The target is the DUF7716 domain-containing protein from Paenibacillus.

Target sequence: MSRYETRLEDYRRRERPSYCVFEGLQELVCSVGQLHNNWLYVNVDQWDQDPVQTPIYYLDEHWLEECAEDGTAATNEQDEYIPLWISDRQVQTWFELATFESIVEVLKAARQPVTIQMVIVAVKYYEQHDAYLDYEEVKAVTDLWSVLTKVRNHLTE

Starting minibinder: RRRSRRERRRRRNAREIVRQMLEAIRKKLEELEKAKEQGDKEKARELDEELMEMFEYLLLFISR

In silico complex, binder last:
Amino acid sequence: MSRYETRLEDYRRRERPSYCVFEGLQELVCSVGQLHNNWLYVNVDQWDQDPVQTPIYYLDEHWLEECAEDGTAATNEQDEYIPLWISDRQVQTWFELATFESIVEVLKAARQPVTIQMVIVAVKYYEQHDAYLDYEEVKAVTDLWSVLTKVRNHLTE
Amino acid sequence: RRRSRRERRRRRNAREIVRQMLEAIRKKLEELEKAKEQGDKEKARELDEELMEMFEYLLLFISR
């Protein structure tokens, strides 16, 4: 392997920030391929109720250890370290980034448009079943959701 | 993080259940379209109610 090829591989290595805050699921989806694997944190009640807009926290495990040693971390109700500056947001571990990335990549394997609603369905299925749905299954669910929600709204006042 | 080996059978069964529910809903949608084409408003209403119940159950199964 040439020294130029080695340098190109180094340029392609993933970023590993101490933390990153995604303001919603779309922002995470756009960034996932550029980040080193770490744990993602969310407020799970907020995620259950409003998955589109729930903030998602990427927190580096080594950096969190430093925060714990420095006294700039708190423990959440799950006895996990989180930074003090989000200690009141009730966040806890959700997914490893690599797992989330795999869910998205299974959908992208179809080489067809992937909507945020499809990602939500695929992620929620994985949360419940520890398994993947493929593109066809996820699209079928989201298409039905859209159609039947419109019919339901028409029938109810 | 890591997956339990004991749960691999549950995952295969769950995905098959999703596929079966989707197929049942698809068939019911065909019945609804036929009722609409025939002008049978009462049957169409009954089928629509059944479809909503079937889909709500699917959503609970997916994302309880």
């Amino acid at each position: 392997m040439s020294r130029y090829e080695t340098r190109l591989e180094d340029y392609r290595r993933r970023e590993r920030p101490s933390y990153c805050v995604f303001e919603g699921l779309q922002e995470l989806v756009c960034s996932v391929g550029q980040l080193h694997n770490n744990w993602l944190y969310v407020n799970v009640d907020q995620w259950d109720q409003d998955p589109v807009q729930t903030p998602i926290y990427y927190l580096d495990e080594h950096w969190l250890e430093e925060c714990a040693e420095d006294g700039t971390a708190a423990t959440n109700e799950q006895d996990e370290y989180i930074p003090l500056w989000i200690s009141d947001r009730q966040v806890q571990t959700w997914f490893e980034l690599a797992t989330f990335e795999s869910i998205v990549e299974v959908l992208k394997a179809a080489r067809q448009p992937v909507t945020i609603q499809m990602v939500i369905v695929a992620v929620k299925y994985y949360e419940q079943h520890d398994a993947y749905l493929d593109y066809e299954e996820v699209k079928a669910v989201t298409d039905l959701w859209s159609v039947l929600t419109k019919v339901r709204n028409h029938l109810t006042e | 993080r890591r997956r339990s080996r004991r749960e691999r059978r549950r995952r295969r069964n769950a995905r098959e259940i999703v596929r079966q529910m989707l197929e049942a809903i698809r068939k019911k949608l065909e019945e609804l379209e036929k009722a609409k084409e025939q002008g049978d408003k009462e049957k169409a209403r009954e089928l629509d109610e059944e479809l909503m119940e079937m889909f709500e159950y699917l959503l609970l199964f997916i994302s309880r």

Every structure here was a prediction, and every effect on binding was computed from those structures rather than measured.

## Round 1: Arg1 and Val18

The first round changed binder Arg1 to Trp and Val18 to Gly. Arg1, at the tip of the chain, had no lasting contact with the target, while Val18, in helix 1, just grazed target Tyr125.

Computed binding went down sharply, and the binder could no longer be placed reliably. Glycine leaves a gap and favors a flexible backbone, so it may have unsettled the helix, though the tryptophan could have contributed.

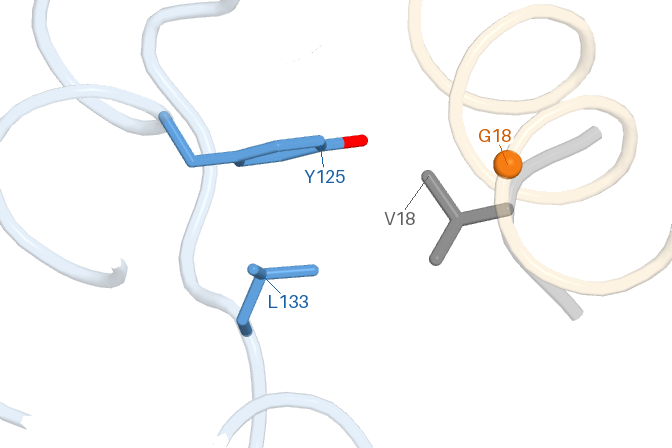
Val18 to Gly near target Tyr125 and Leu133, with the old side chain in gray, the new one in orange and target residues in blue. Throughout, dashed lines are the polar contacts of just the one model drawn; some don't hold up in repeat predictions, and the text doesn't count them.

## Round 2: Arg15 and Arg64

Next came Arg15 to Leu and Arg64 to Leu. From helix 1, Arg15 made salt bridges with target Asp134 and Glu137 and a backbone hydrogen bond with Tyr125. Arg64, the binder's last residue, rested against target Gln128.

The pair ranked worse, with no dependable binding arrangement. Leucine cannot pair with acidic side chains, which made the loss of Arg15 a plausible cause.

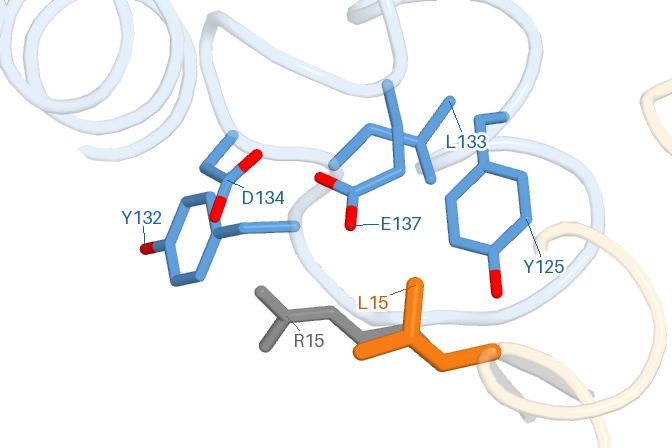
Arg15 to Leu, with target Tyr125, Asp134 and Glu137.

## Round 3: Arg3 and Ala14

This round combined Arg3 to Pro, in the opening loop, with Ala14 to Val, in helix 1. Arg3 brushed target Tyr126 and Asp130, and Ala14 sat against target His129.

The design came out far behind in the prediction, and its position on the target was uncertain. Branched valine may have crowded a spot that suited alanine, or proline may have constrained the loop.

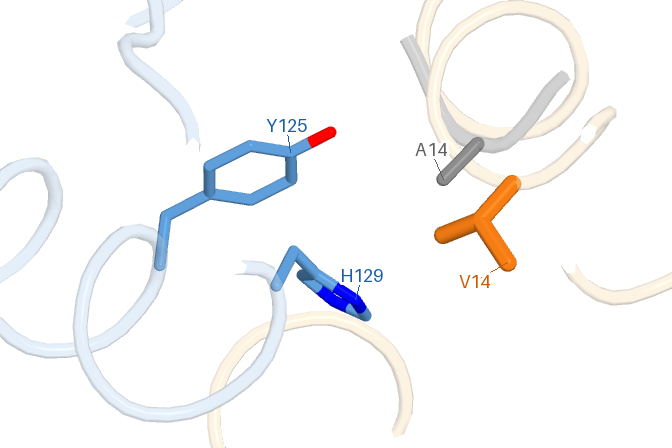
Ala14 to Val beside target Tyr125 and His129.

## Round 4: Leu51

In helix 2, we had a single mutation, Leu51 to Met. The leucine only skimmed target Leu148.

Computed binding hardly moved, so the starting design stayed. Methionine made fuller contact with Leu148, but one hydrophobic side chain apparently served as well as the other.

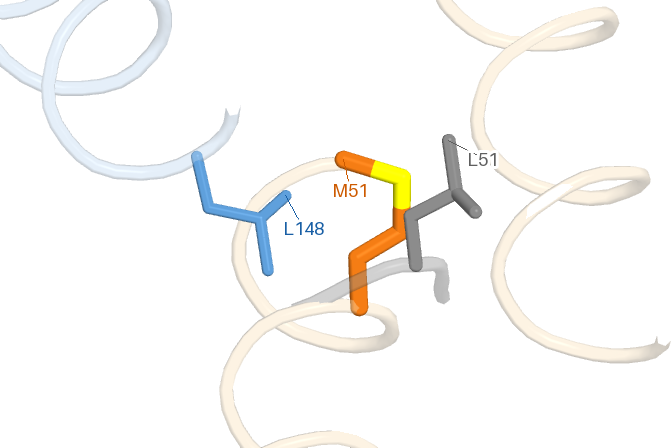
Leu51 to Met next to target Leu148.

## Round 5: Met52 and Ile62

Also in helix 2 were Met52 to Val and Ile62 to Ala. Met52 lay against target Leu148 and Arg152, and Ile62 against target Tyr125 and Val141.

Together they were expected to hurt a great deal, and no trustworthy complex emerged. Both side chains became shorter, probably removing hydrophobic contact at two separate places along the helix.

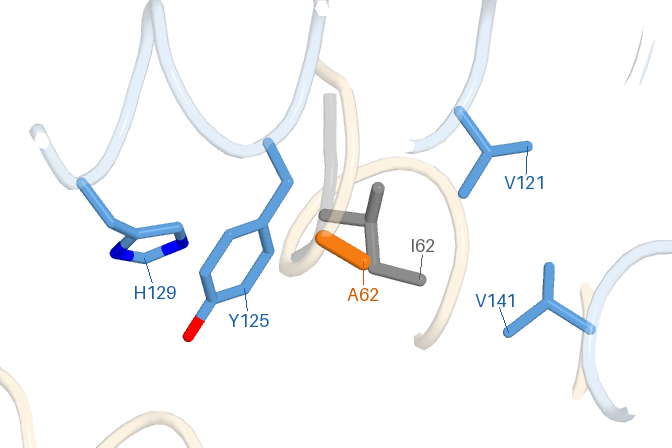
Ile62 to Ala among target Val121, Tyr125, His129 and Val141.

## Round 6: Arg11 and Arg64

Here the mutations were Arg11 to Gln, in helix 1, and Arg64 to Asn, at the chain's end. Arg11 touched target Ala131 and held Asp130 through both a salt bridge and a hydrogen bond to its backbone. Arg64 leaned on target Gln128.

Computed binding went up, and this became the best design so far. Gln11 gave up the salt bridge but kept the hydrogen bond and the Ala131 contact, while Asn64 formed a backbone hydrogen bond with Gln128. Neutral amides seemed to suit these polar sites, although neither could be credited alone.

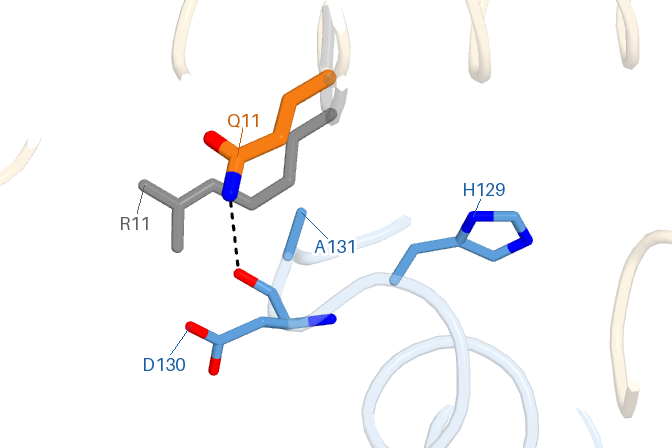
Arg11 to Gln by target His129, Asp130 and Ala131.

## Round 7: Leu22 and Phe61

That design then received Leu22 to Ile and Phe61 to Val. Leu22, in helix 1, touched target Ala140 and Val141. Phe61, late in helix 2, lay against target His129 and made a backbone hydrogen bond with it.

The result ranked about level and was not kept. Ile22 additionally reached target Leu144, whereas Val61 retained the hydrogen bond but lost the packing against His129. A gain and a loss may have cancelled.

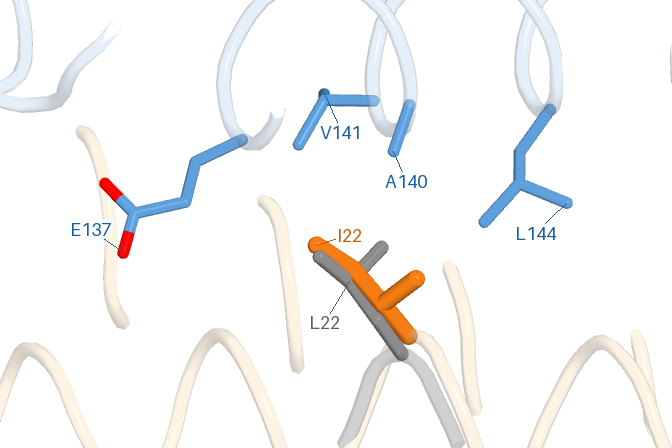
Leu22 to Ile, with target Glu137, Ala140, Val141 and Leu144.

## Round 8: Ser63

Near the end of helix 2, Ser63 to Leu replaced a small polar residue that nestled against target Lys124.

The design ranked far worse, and the prediction could not settle on how it bound. With only one mutation, the responsibility was clear. Leucine was probably too bulky or too hydrophobic for this spot.

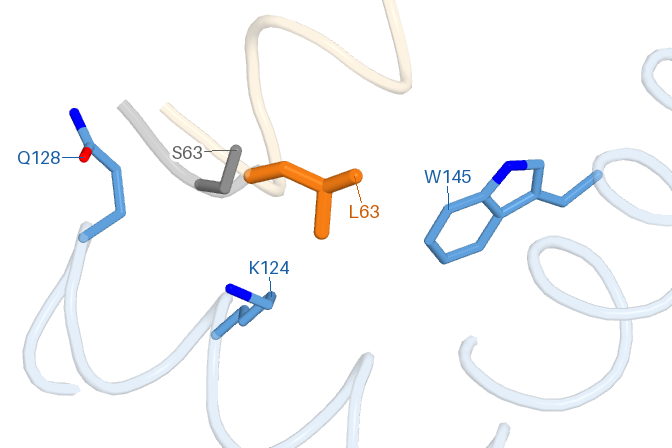
Ser63 to Leu near target Lys124, Gln128 and Trp145.

## Round 9: Gln11 and Leu29

Helix 1 took both Gln11 to Met and Leu29 to Phe. Gln11 touched target Ala131 and hydrogen-bonded to the Asp130 backbone, while Leu29 was at the fringe of target Val147.

Computed binding fell steeply. Phe29 pressed against Val147 and binder Arg3 gained a salt bridge with Asp130, but Met11 kept only the Ala131 contact. Methionine has no amide to donate a hydrogen bond, a likely cost, though the larger ring at position 29 may also have mattered.

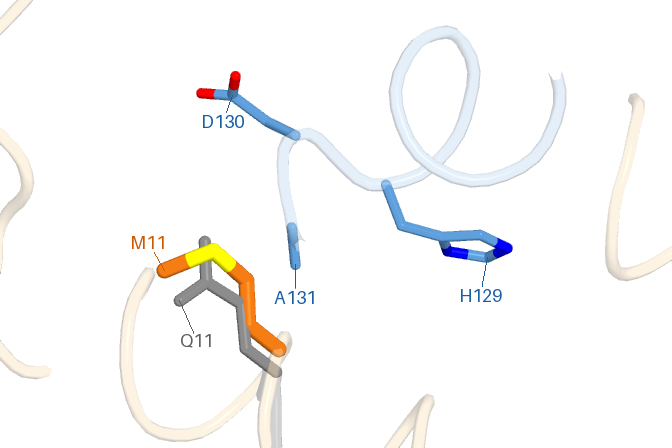
Gln11 to Met alongside target His129, Asp130 and Ala131.

## Round 10: Ile25 and Leu58

Next were Ile25 to Leu in helix 1 and Leu58 to Ala in helix 2. Ile25 met target Leu144, and Leu58 lightly touched target Val141.

This version came out behind in the prediction. Leu25 still met Leu144, but Ala58 had no persistent partner. Binder Phe55 lost target Val141 and binder Ile62 lost target Val121 and Tyr125, while binder Leu60 and Phe61 gained backbone hydrogen bonds with target Gln128. Helix 2 seemed to have shifted, perhaps because Leu58 had supported its hydrophobic neighbors.

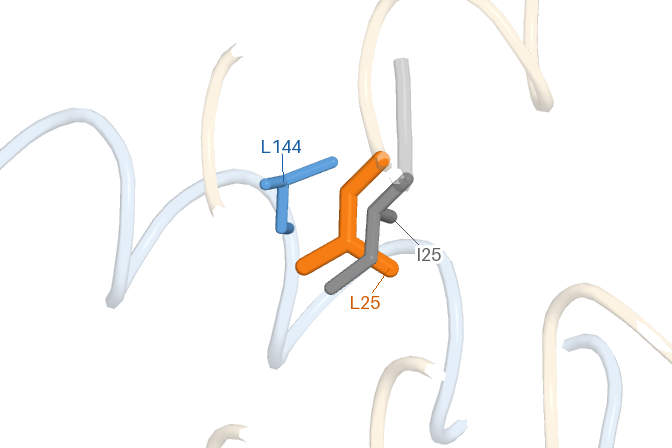
Ile25 to Leu opposite target Leu144.

## Round 11: Leu22

Leu22 to Ile returned, this time by itself. As before, the helix 1 leucine was in contact with target Ala140 and Val141.

It was expected to help, and it was carried forward. Isoleucine kept both contacts and added target Leu144, and binder Arg19 settled against target Glu137. Branching closer to the backbone apparently fitted this hydrophobic patch better. In hindsight, Phe61 to Val had probably masked the benefit in round 7.

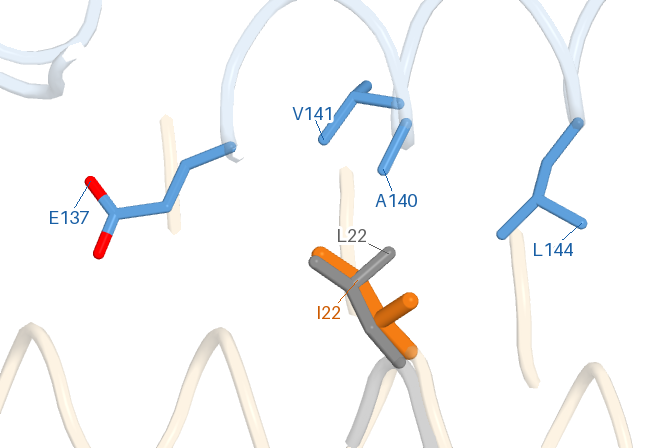
Leu22 to Ile facing target Glu137, Ala140, Val141 and Leu144.

## Round 12: Gln11 and Leu51

This round paired Gln11 to Asn in helix 1 with Leu51 to Glu in helix 2. Gln11 had its links to target Ala131 and the Asp130 backbone, and Leu51 now sat against target Leu148.

The pair finished far behind in the prediction. Asn11 touched Ala131 but lost the hydrogen bond, presumably being too short, and Glu51 put a charge against hydrophobic Leu148. Either could have been costly. Binder Arg15 also lost its hydrogen bond with target Tyr125, and binder Arg19 and Met52 lost packing contacts. New links from binder Leu29 to target Leu148 and binder Asp48 to target Arg152 did not compensate.

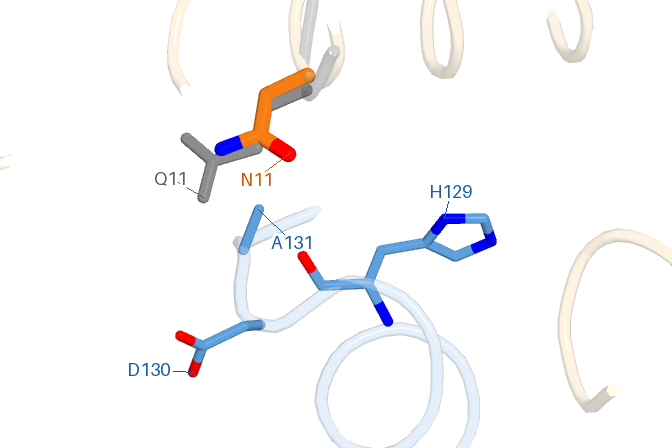
Gln11 to Asn near target His129, Asp130 and Ala131.

## Round 13: Leu29 and Asp48

Then came Leu29 to His in helix 1 and Asp48 to Glu in helix 2. These residues touched target Val147 and Leu155, respectively.

Computed binding stayed roughly where it was, and neither mutation was adopted. His29 maintained its contact and the longer Glu48 added target Val151, while binder Phe55 slipped off target Val141. The extra reach may have counted for little because it still brought a charge to a hydrophobic surface.

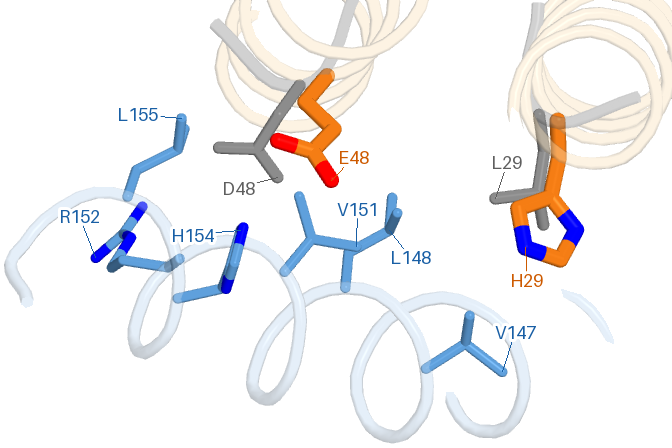
Asp48 to Glu and Leu29 to His, with target Val147, Val151, Arg152 and Leu155.

## Round 14: Met52

Met52 to Glu changed a helix 2 residue that lay along target Arg152.

The design ranked much the same and was set aside. Glu52 formed a salt bridge with Arg152, and binder Leu29 picked up target Leu148. Exposed salt bridges often gain little because both charges must shed water, which could explain the even trade. This tolerance also cast more suspicion on Ile62 to Ala in round 5, without clearing the valine.

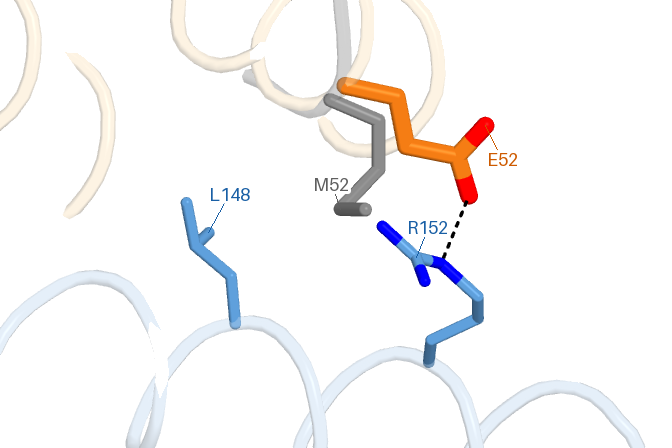
Met52 to Glu by target Leu148 and Arg152.

## Round 15: Asp48 and Leu59

Two helix 2 mutations followed, Asp48 to Leu and Leu59 to Met. Asp48 abutted target Leu155, and Leu59 rested on target Trp145.

The combination came out ahead in the prediction and became the best design so far. Leu48 touched both Leu155 and target Arg152, whereas Met59 left Trp145 and only grazed target Val141. Replacing a charge with a hydrophobic side chain beside Leu155 was the likelier explanation, but neither mutation was tried alone.

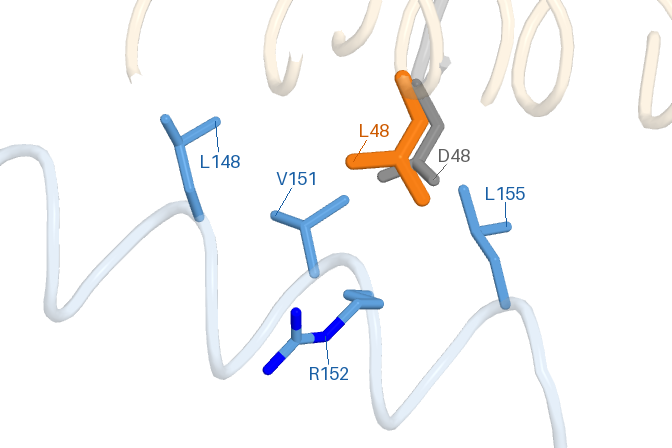
Asp48 to Leu amid target Leu148, Val151, Arg152 and Leu155.

## Round 16: Glu33 and Lys36

Toward the end of helix 1 came Glu33 to Leu and Lys36 to Val. Glu33 brushed target Val151, and Lys36 had no regular partner on the target.

They were expected neither to help nor to hurt, and were dropped. Leu33 made no lasting contact and Val36 only skimmed target Leu155, although binder Met52 gained target Trp145. Both positions were probably too peripheral for hydrophobic side chains to bury much surface.

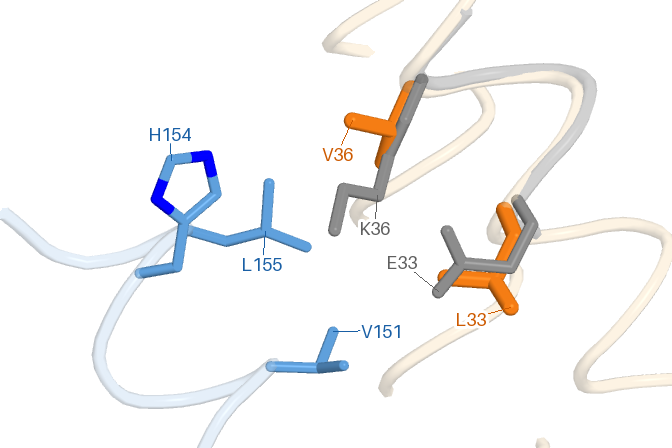
Lys36 to Val and Glu33 to Leu near target Val151, His154 and Leu155.

## Round 17: Phe55

In the middle of helix 2, Phe55 to His altered a ring surrounded by target Val141, Leu144, Trp145 and Leu148.

Computed binding went down. His55 stayed against the last three and hydrogen-bonded to the Val141 backbone, and binder Met52 reached Trp145. Even so, a smaller, polar ring was probably a poorer match for such hydrophobic surroundings, and the hydrogen bond did not repay the difference.

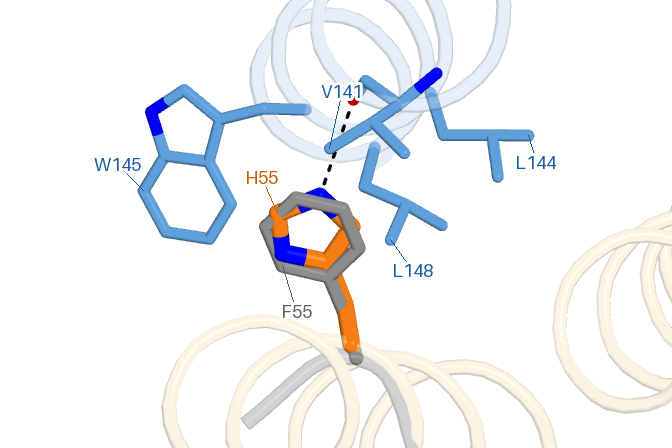
Phe55 to His among target Val141, Leu144, Trp145 and Leu148.

## Round 18: Ile25

Back in helix 1, Ile25 to Thr changed a residue that faced target Leu144.

The ranking was essentially unchanged, so isoleucine stayed. Thr25 preserved the contact, while binder Arg3 lost a salt bridge with target Asp130. Threonine branches as isoleucine does, and its methyl group may have been enough here.

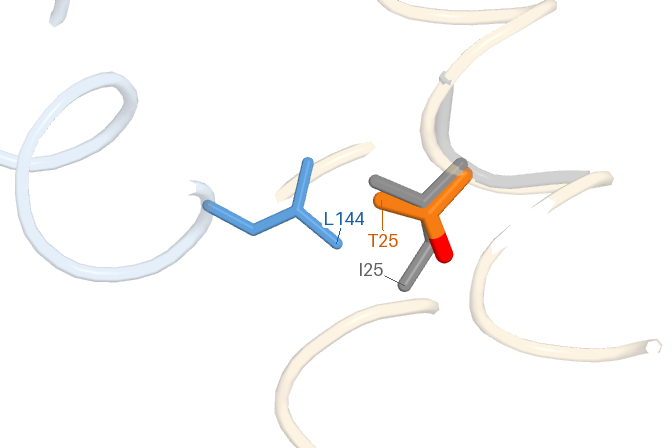
Ile25 to Thr against target Leu144.

## Round 19: Leu48 and Leu58

Helix 2 received Leu48 to Tyr and Leu58 to Met. Leu48 lay against target Arg152 and Leu155, and Leu58 made glancing contact with target Val141.

The design ranked worse and was not retained. Tyr48 kept the old partners, added target Leu148 and Val151, and hydrogen-bonded to the Leu148 backbone, while Met58 closed in on Val141. The contacts did not explain the decline.

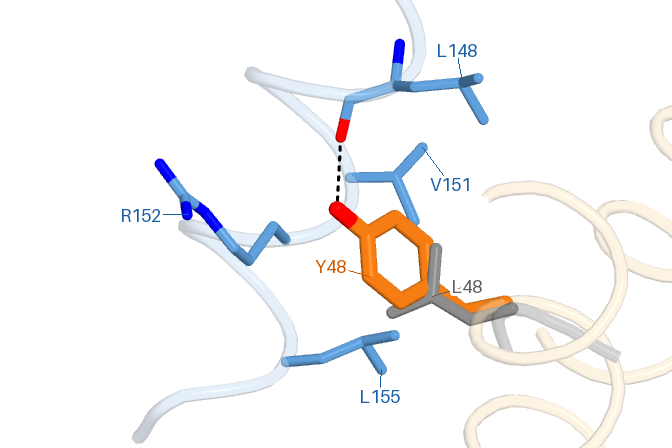
Leu48 to Tyr, with target Leu148, Val151, Arg152 and Leu155.

## What the predictions favored

The best design overall came from round 15 and carried Arg11 to Gln, Leu22 to Ile, Asp48 to Leu, Leu59 to Met and Arg64 to Asn. It ranked far better than the start, with a confidently predicted interface.

Final sequence: RRRSRRERRRQRNAREIVRQMIEAIRKKLEELEKAKEQGDKEKARELLEELMEMFEYLMLFISN

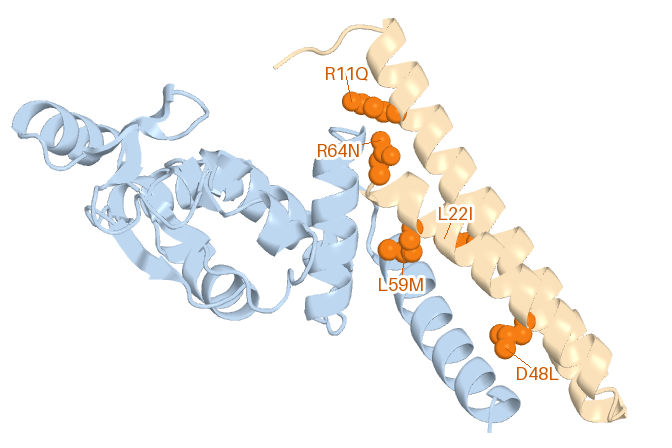
The final complex, with the target in pale blue, the binder in pale orange and side chains that differ from the start as orange spheres.

Along the target's helical surface from Ala140 to Leu155, the predictions favored hydrophobic partners of fitting shape. Single mutations supported phenylalanine over histidine at binder position 55 and isoleucine over leucine at 22. Paired mutations pointed less firmly to leucine at 48 and 58, isoleucine at 62, and phenylalanine at 61 against target His129. Binder positions 25 and 52 accepted threonine and glutamate, respectively, and 51 accepted methionine.

Around the target's acidic loop, the favored partners were polar. Binder Gln11 reached the Asp130 backbone, and binder Arg15 and Arg19 paired with Glu137, with Arg15 also engaging Asp134. At the binder's tail, the predictions favored small Ser63 against target Lys124, and possibly Asn64.

The clearest things to avoid were leucine at binder position 63 and a polar ring at 55. Glycine at 18, valine at 14, glutamate at 51 and losing the hydrogen bond at 11 were also suspect, though each came with another mutation. Throughout, extra contacts alone did not guarantee better predicted binding.